The target is a nucleotidyltransferase from the Microgenomates group.

Target sequence (residues cited without a prefix): MSDKRKDYRLYLLDIKSSCAKISKYTKGISETNFKKDHKTVDAVIKNLEVIGEAASKILPQIREKTHEIEWGKIVSMRNKLIHEYFDLNVDIVWETVTKDIPALKKQVNQALKK

Starting antibody Fv (heavy chain H:, light chain L:, each numbered sequentially): VH: EVQLVESGGGVVQPGGSLRLSCAASGFTLLFYNIHWVRQAPGKGLEWVSVIAYYRGKKYYADSVKGRFSISRDDSKNSLYLQMNSLRTEDTALYYCAKLMAAGFRFQPKKPKENYVWGQGTTVTVSS VL: QSVLTQPPSASGTPGQRVTISCSGSSSNIGRNDVNWYQQLPGTAPKLLIYSDDSRPSGVPDRFSGSKSGTSASLAISGLQSEDEADYYCAASDSSRIYVFGGGTKLTVL

Predicted complex (target, then binder):
Amino acid sequence: MSDKRKDYRLYLLDIKSSCAKISKYTKGISETNFKKDHKTVDAVIKNLEVIGEAASKILPQIREKTHEIEWGKIVSMRNKLIHEYFDLNVDIVWETVTKDIPALKKQVNQALKK
Amino acid sequence: EVQLVESGGGVVQPGGSLRLSCAASGFTLLFYNIHWVRQAPGKGLEWVSVIAYYRGKKYYADSVKGRFSISRDDSKNSLYLQMNSLRTEDTALYYCAKLMAAGFRFQPKKPKENYVWGQGTTVTVSS
Amino acid sequence: QSVLTQPPSASGTPGQRVTISCSGSSSNIGRNDVNWYQQLPGTAPKLLIYSDDSRPSGVPDRFSGSKSGTSASLAISGLQSEDEADYYCAASDSSRIYVFGGGTKLTVL
């Protein structure tokens, strides 16, 4: 059994952990208060970077077994976030937090069950 | 109703200064990246400057760095472009714009369009 | 020299399909969404395509966008005389912030 199977699970756990952090940081916050709360926005952005980095390290053939997860979009997100200027659309960040993160968390939990 | 309205354009000699204003209505300007884009007569669109929502960073095209300064006044919901050391090649129609931002979602659904352009204000730099 | 390269002109007859190319790099089109703008004479630009291939409300489905690698394309099928305009591609760029193509003047013959 190769080390790459063990690495895959560790990267999924990183994604799960960062999803949980984003949910915790934004629990009960209104959209308007989120947009004003630059510290929380920074923390969300940092955890989105972690999610994208972990996703970029998962092998393509393993990605095929979990194709319900939008791996290409997650990796593309990370590539956008690491540059000097990121054209941040806070409305999209809010939708990511409230809609995409809960869905990803569910998908990752299912993937961890084999 | 979402609007951007530019003002402050005019005729000025080379080396002069001019301050453009952009008033936003129907949305909170502070939450968005608002750009200055210009178009010289008979020419294409040229990006000039942006002040970002995220960390309030200011960015400029190389052609205007050191001469132009972008700022905003949250209490007036307005954006400004201070233009110094003007040159004849700065002659253009100046727009302020909420451009369609590079977005990401990691679900199949794409983001809705969210953009607005002003009508522009004309700057003429000539002797 | 524009960061995004477009042909300076394109033409077609009514009913034809015309494509307008936009060539960029990994720092812009290769990682960021491509937008297309239509500009009629004397007016502000109008968003025609966003997120590579999405149409805003009110844009006919004969306008379509596509992207492959560091290149994008705008296609106009069923060409009409009112499509005569300037067309610009645009994208965010990692060092230049936001870039426009040089524009393509479309003539309907």

All structures and binding effects described here are predicted by computation, and none has been measured.

## Trial 1: CDR-H3

H:F104→L and H:F106→Y together make predicted binding weaker, and the starting sequence remains the working design. H:F106 originally lies among K73, I74, M77, T96, D100, I101 and L104, with a backbone hydrogen bond to D100. In a shifted pose, the tyrosine instead touches I92 and hydrogen-bonds to E95. H:L104 keeps L81 and gains I92 but loses L48, M77 and F86. The largely nonpolar site around H:F106 may accommodate a hydroxyl poorly, although neither substitution is tested alone.

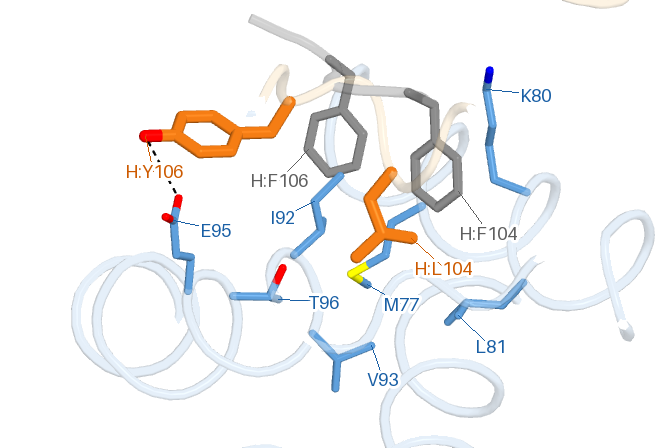
H:F106→Y and H:F104→L near M77, L81, I92 and E95, with the old binder laid onto the new pose, old side chains gray, new ones orange and target residues blue. Here and below, any dashes link polar atoms that lie close in one sampled model; a bond that most other predictions lack is treated as absent in the text.

## Trial 2: CDR-H1, CDR-H2 and CDR-L1

With H:Y32→F, H:Y54→D and L:D33→T, the variant ranks far lower and cannot be placed reliably on the target. In the working design, H:Y32 hydrogen-bonds to D91, H:Y54 hydrogen-bonds to D42 while touching V41, I45 and L88, and L:D33 forms a salt bridge with K80. Phenylalanine lacks the bonding hydroxyl, aspartate would bring negative charge near D42, and threonine cannot form a salt bridge. Any of these could contribute.

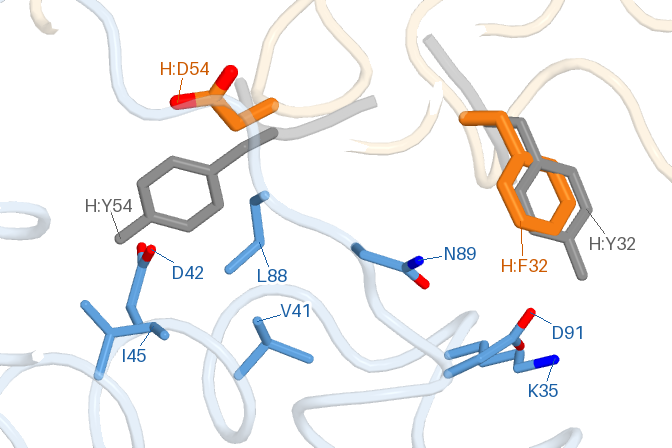
H:Y54→D and H:Y32→F laid onto the earlier pose, near V41, D42, L88 and D91.

## Trial 3: CDR-H1

Combining H:F31→K, H:Y32→Q and H:H35→L gives much weaker predicted binding and no dependable model of the complex. H:F31 normally rests against K35 and K36, where another lysine might be repelled. Glutamine removes the ring that meets D91, while H:H35 only grazes Y85 to begin with.

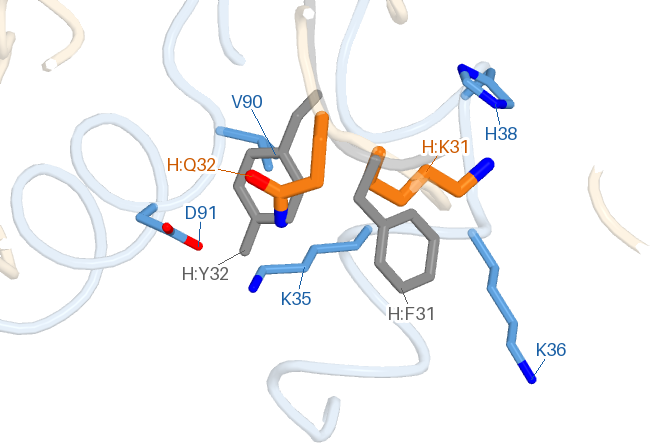
H:F31→K and H:Y32→Q laid onto the earlier pose, near K35, K36 and D91.

## Trial 4: CDR-H1 and CDR-H2

The variant carrying H:F31→V and H:Y59→F ranks lower. H:V31 still touches K35 and K36, and H:F59 still touches Y85, so the contacts do not explain the decline. Valine may cover the aliphatic stems of the lysines less well than a ring does.

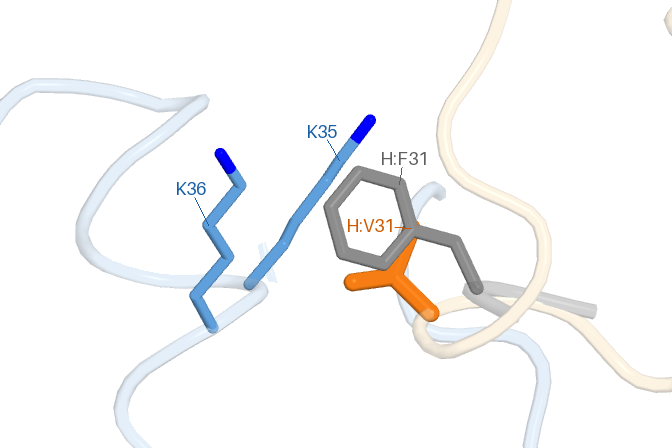
H:F31→V beside K35 and K36.

## Trial 5: CDR-H1, CDR-H3 and CDR-L1

After H:F31→M, H:G103→E and L:R31→K, predicted binding is much weaker. H:M31 retains K35 and K36, and H:E103 keeps the backbone hydrogen bond to K80 without adding a salt bridge. L:K31 merely brushes H83, to which the arginine was hydrogen-bonded. Backbone hydrogen bonds from H:A102 to D87 and from H:F106 to D100 also disappear, so a disturbed CDR-H3 may outweigh new contacts at H38 and elsewhere.

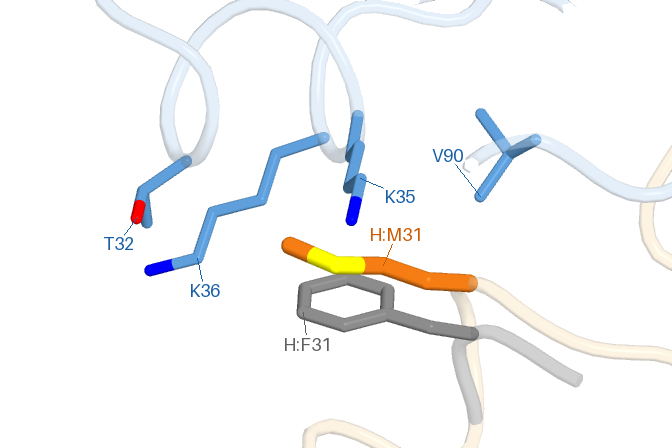
H:F31→M with T32, K35, K36 and V90.

## Trial 6: CDR-H2 and CDR-H3

H:Y59→V with H:M100→T leaves the ranking about level, and the working design stands. H:V59 meets F86 instead of Y85, and H:T100 gives up a marginal contact with D87. H:V50 and H:A52 also reach F86, while H:Y54 picks up Y85. This target loop appears able to exchange partners at little net cost.

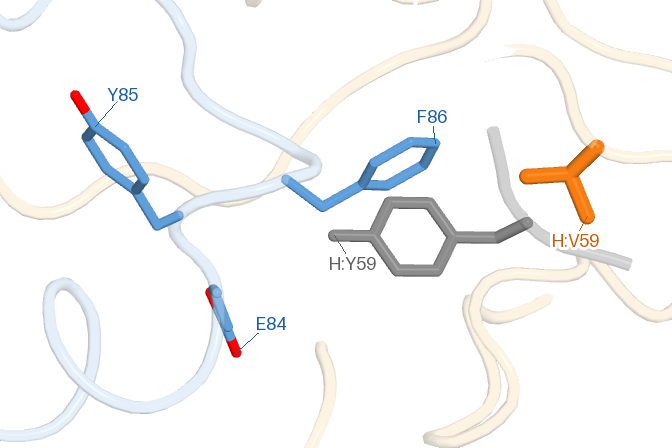
H:Y59→V beside E84, Y85 and F86.

## Trial 7: CDR-H1 and CDR-H2

H:L30→E and H:A52→Y yield stronger predicted binding, and both enter the working design. Whereas the alanine only skims Y85, H:Y52 lies against F86 and D87, and H:K57 also gains F86. H:E30 comes just within reach of K36, where the leucine had no lasting target contact. Broader coverage of the loop by an aromatic ring is a plausible cause, perhaps helped by charge complementarity near K36. The gain comes despite H:Y59 and L:I97 losing Y85.

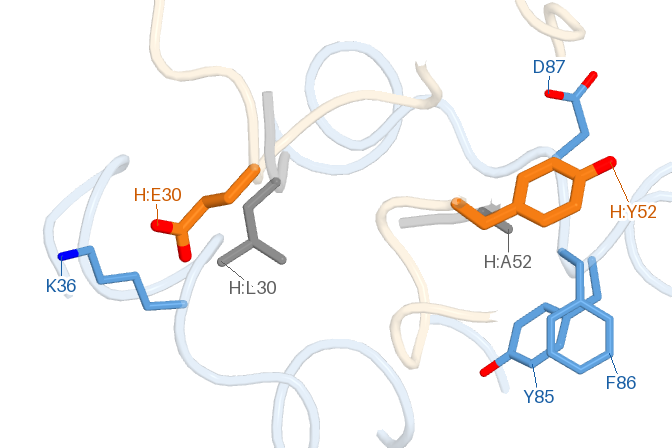
H:A52→Y and H:L30→E with K36, Y85, F86 and D87.

## Trial 8: CDR-H2 and CDR-H3

Predicted binding is essentially unchanged by H:Y54→F and H:P111→I, which are not retained. H:F54 loses the tyrosine's hydrogen bonds to D42 and Y85 but keeps F86 and gains V41. H:I111 no longer holds the proline's contact with I92. The H:Y54 hydroxyl seems dispensable here, although a new backbone hydrogen bond between H:A102 and N89 may compensate.

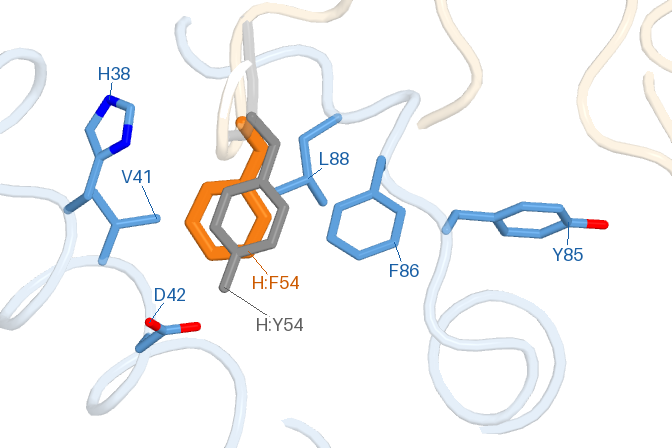
H:Y54→F among V41, D42, Y85 and F86.

## Trial 9: CDR-H2, CDR-L1 and CDR-L3

A variant with H:Y53→N, L:N32→I and L:R96→I ranks far lower, and its binding geometry is uncertain. In the working design, H:Y53 sits among K35, H38, L88 and V90 and hydrogen-bonds to the K35 backbone. Asparagine is probably too short to do both. The light-chain substitutions also alter residues that touch E84 and F86, so the cause is unresolved.

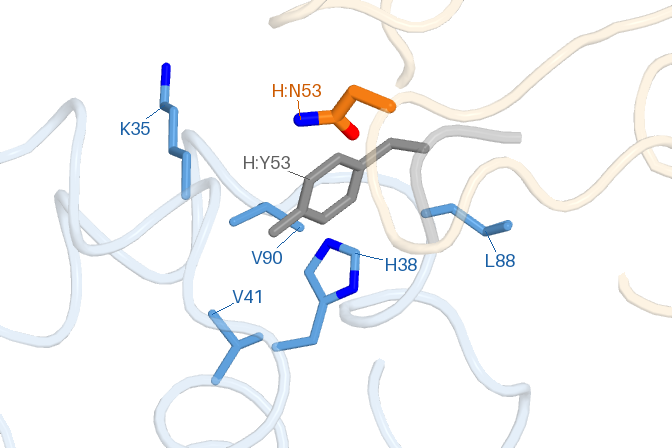
H:Y53→N with K35, H38, L88 and V90.

## Trial 10: CDR-H2 and CDR-H3

Pairing H:Y53→M with H:R105→N makes predicted binding much weaker, with no trustworthy placement on the target. Methionine offers nonpolar bulk but no hydroxyl for the K35 backbone. H:R105 normally lies along I92 and forms salt bridges with E95 and D100, which a short, neutral asparagine cannot reproduce.

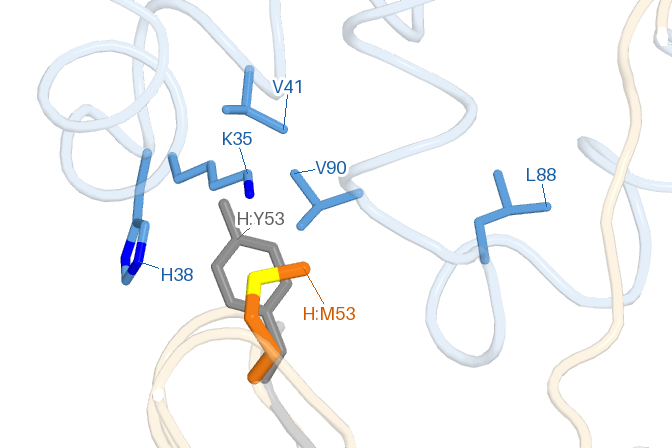
H:Y53→M with K35, H38, L88 and V90.

## Trial 11: CDR-H2 and CDR-H3

H:Y53→I and H:F106→Y send the variant far down the ranking, and no reliable complex emerges. Isoleucine lacks the ring and hydroxyl that span the site between K35 and V90. H:Y106 again adds a polar group to a ring otherwise surrounded by I74, M77, I101 and L104. This agrees with trial 1 but still does not isolate that substitution.

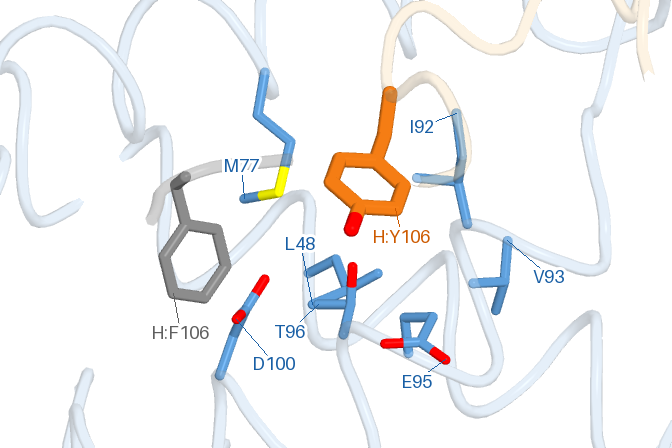
H:F106→Y laid onto the earlier pose, near M77, T96 and D100.

## Trial 12: CDR-H3 and CDR-L1

With H:Q107→T, L:R31→N and L:D33→S, the variant ranks higher and becomes the working design. H:T107 adds a hydrogen bond to D100, which the glutamine only touched, and L:N31 preserves contact with H83. L:D33 had paired with K80 but also lay near the like-charged E84. Serine gives up the salt bridge, keeps the backbone hydrogen bond to E84 and adds a side-chain one, while L:R96 gains a hydrogen bond to Y85. Small hydroxyl donors may suit these acidic residues, although threonine at L:33 was part of a much lower-ranked combination in trial 2.

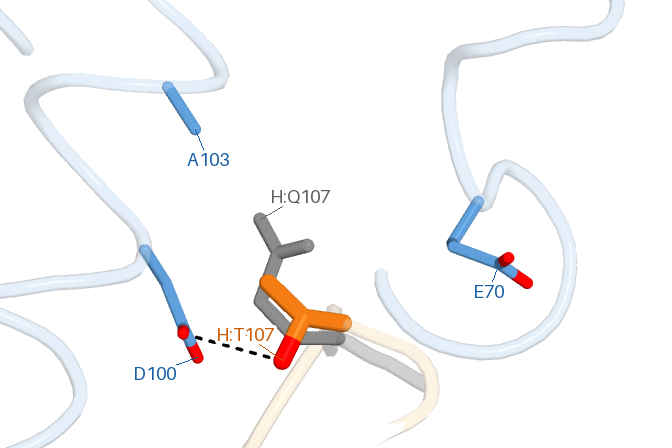
H:Q107→T with E70, D100 and A103.

## Trial 13: CDR-H1 and CDR-H2

Predicted binding becomes much weaker with H:N33→Q and H:Y53→T, and the complex is not modelled with confidence. H:N33 hydrogen-bonds to D87 and the L88 backbone, an arrangement that a longer amide might disrupt. Threonine is unlikely to match the reach of H:Y53 toward H38, V90 and the K35 backbone.

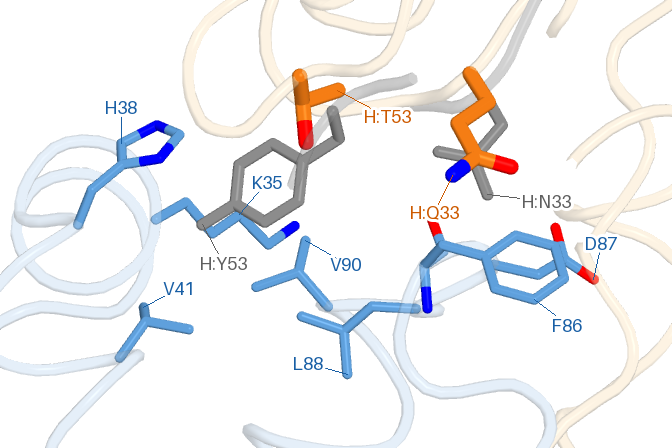
H:Y53→T and H:N33→Q laid onto the earlier pose, near K35, H38, D87 and L88.

## Trial 14: CDR-H3

The ranking hardly moves with H:F104→I and H:K112→R, so the working design is kept. H:I104 retains M77 and L81, exchanging K80 and L88 for V93, which suggests that this site does not need a ring. H:R112 keeps D91 and forms salt bridges with E31 and E95, but its approach to the positive K35 may offset them.

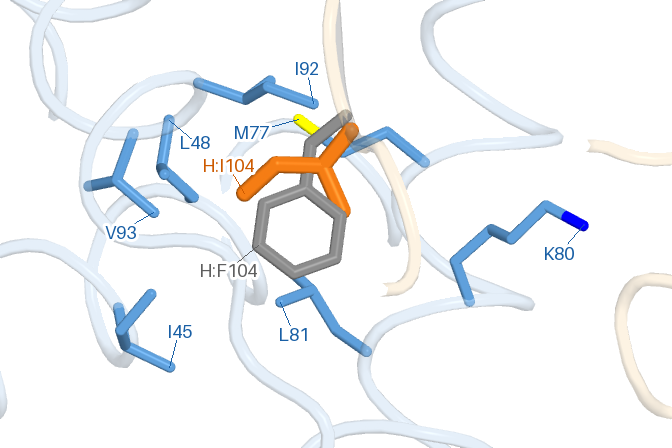
H:F104→I among M77, K80, L81 and V93.

## Trial 15: CDR-H2 and CDR-H3

Together, H:Y53→F, H:G103→A and H:F106→D rank far lower and leave the docking in doubt. H:F53 keeps the ring but cannot hydrogen-bond to the K35 backbone. Alanine restricts a glycine that only lightly touches K80 and I92. H:D106 would place a charge among nonpolar residues and next to D100, a likely penalty that prevents a clean reading of the other substitutions.

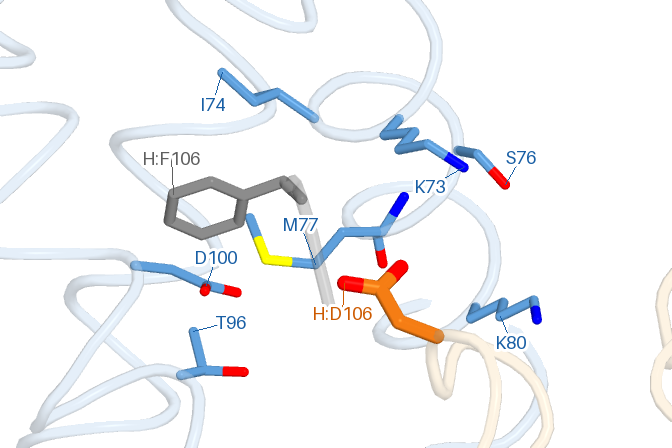
H:F106→D laid onto the earlier pose, near K73, I74, M77 and D100.

## Trial 16: CDR-H3 and CDR-L1

H:A101→G, H:N114→K and L:N32→Y produce little change in predicted binding and are set aside. L:Y32 extends the asparagine's contact with E84 to H83 and F86. However, H:G101 loosens from D87 and N89, and H:K114 loses the hydrogen bond to D91 without finding a stable partner. These gains and losses may cancel.

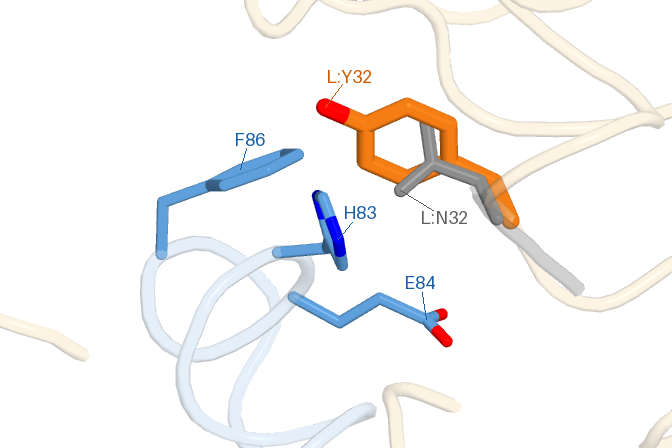
L:N32→Y beside H83, E84 and F86.

## Trial 17: CDR-H3

On introducing H:G103→N and H:F104→I, predicted binding is stronger, and both are carried forward. H:N103 makes a backbone hydrogen bond to K80, which the glycine in the preceding design only grazed. H:I104 holds M77, K80 and L81 and trades L88 for V93. H:A102 also gains K80, while H:Y54 loses D42. Because H:F104→I was part of a neutral pair in trial 14, asparagine or its combination with isoleucine may seat the loop better. The hydrogen bond alone is an insufficient explanation, since H:E103 also made it in trial 5.

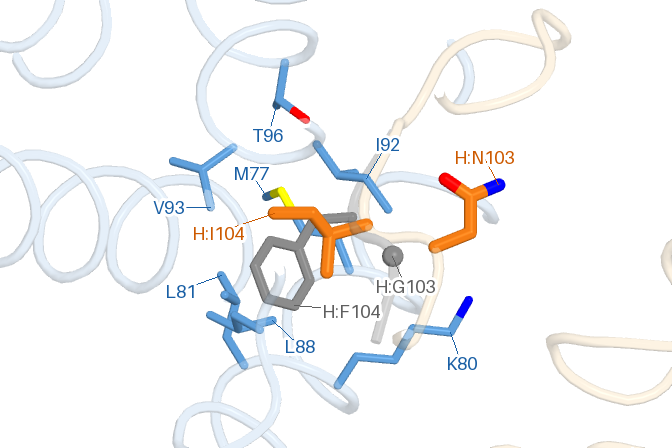
H:F104→I and H:G103→N with M77, K80, L81 and V93.

## What the predictions favor

The design from trial 17 is the best overall, ranking far higher than the start with a confidently modelled interface. It carries H:L30→E, H:A52→Y, H:G103→N, H:F104→I, H:Q107→T, L:R31→N and L:D33→S.

Final sequence: VH: EVQLVESGGGVVQPGGSLRLSCAASGFTLEFYNIHWVRQAPGKGLEWVSVIYYYRGKKYYADSVKGRFSISRDDSKNSLYLQMNSLRTEDTALYYCAKLMAANIRFTPKKPKENYVWGQGTTVTVSS VL: QSVLTQPPSASGTPGQRVTISCSGSSSNIGNNSVNWYQQLPGTAPKLLIYSDDSRPSGVPDRFSGSKSGTSASLAISGLQSEDEADYYCAASDSSRIYVFGGGTKLTVL

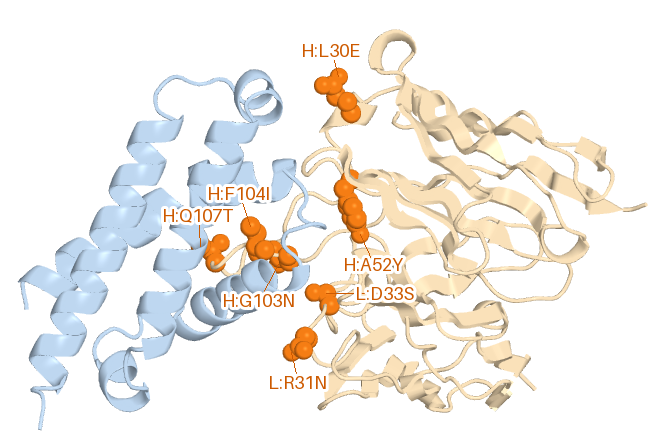
The final complex, with the target pale blue, the binder pale orange and side chains that differ from the start as orange spheres.

Since every trial combines substitutions, preferences at single positions remain inferences. Against the target's helices, the predictions favor phenylalanine at H:106 among I74, M77, I101 and L104, and a hydrophobic residue such as isoleucine at H:104 against M77, L81 and V93, preceded by asparagine. The acidic residues alongside are matched by arginine at H:105 for E95 and D100 and by threonine at H:107 for D100.

Around K35, the favored residues are aromatic: H:F31 over the lysines, H:Y32 bonding to K35 and D91, and H:Y53 reaching H38, V90 and the K35 backbone. The E84–D87 stretch suits a ring at H:52 against F86 and small neutral donors, H:N33 for D87 and L:S33 for E84.

The predictions argue against replacing H:F31, H:Y32, H:Y53 or H:F106, as every variant that does so ranks lower. They also suggest avoiding polar groups in the H:F106 pocket, loss of positive charge at H:105, and acidic side chains facing D42, E84 or D100.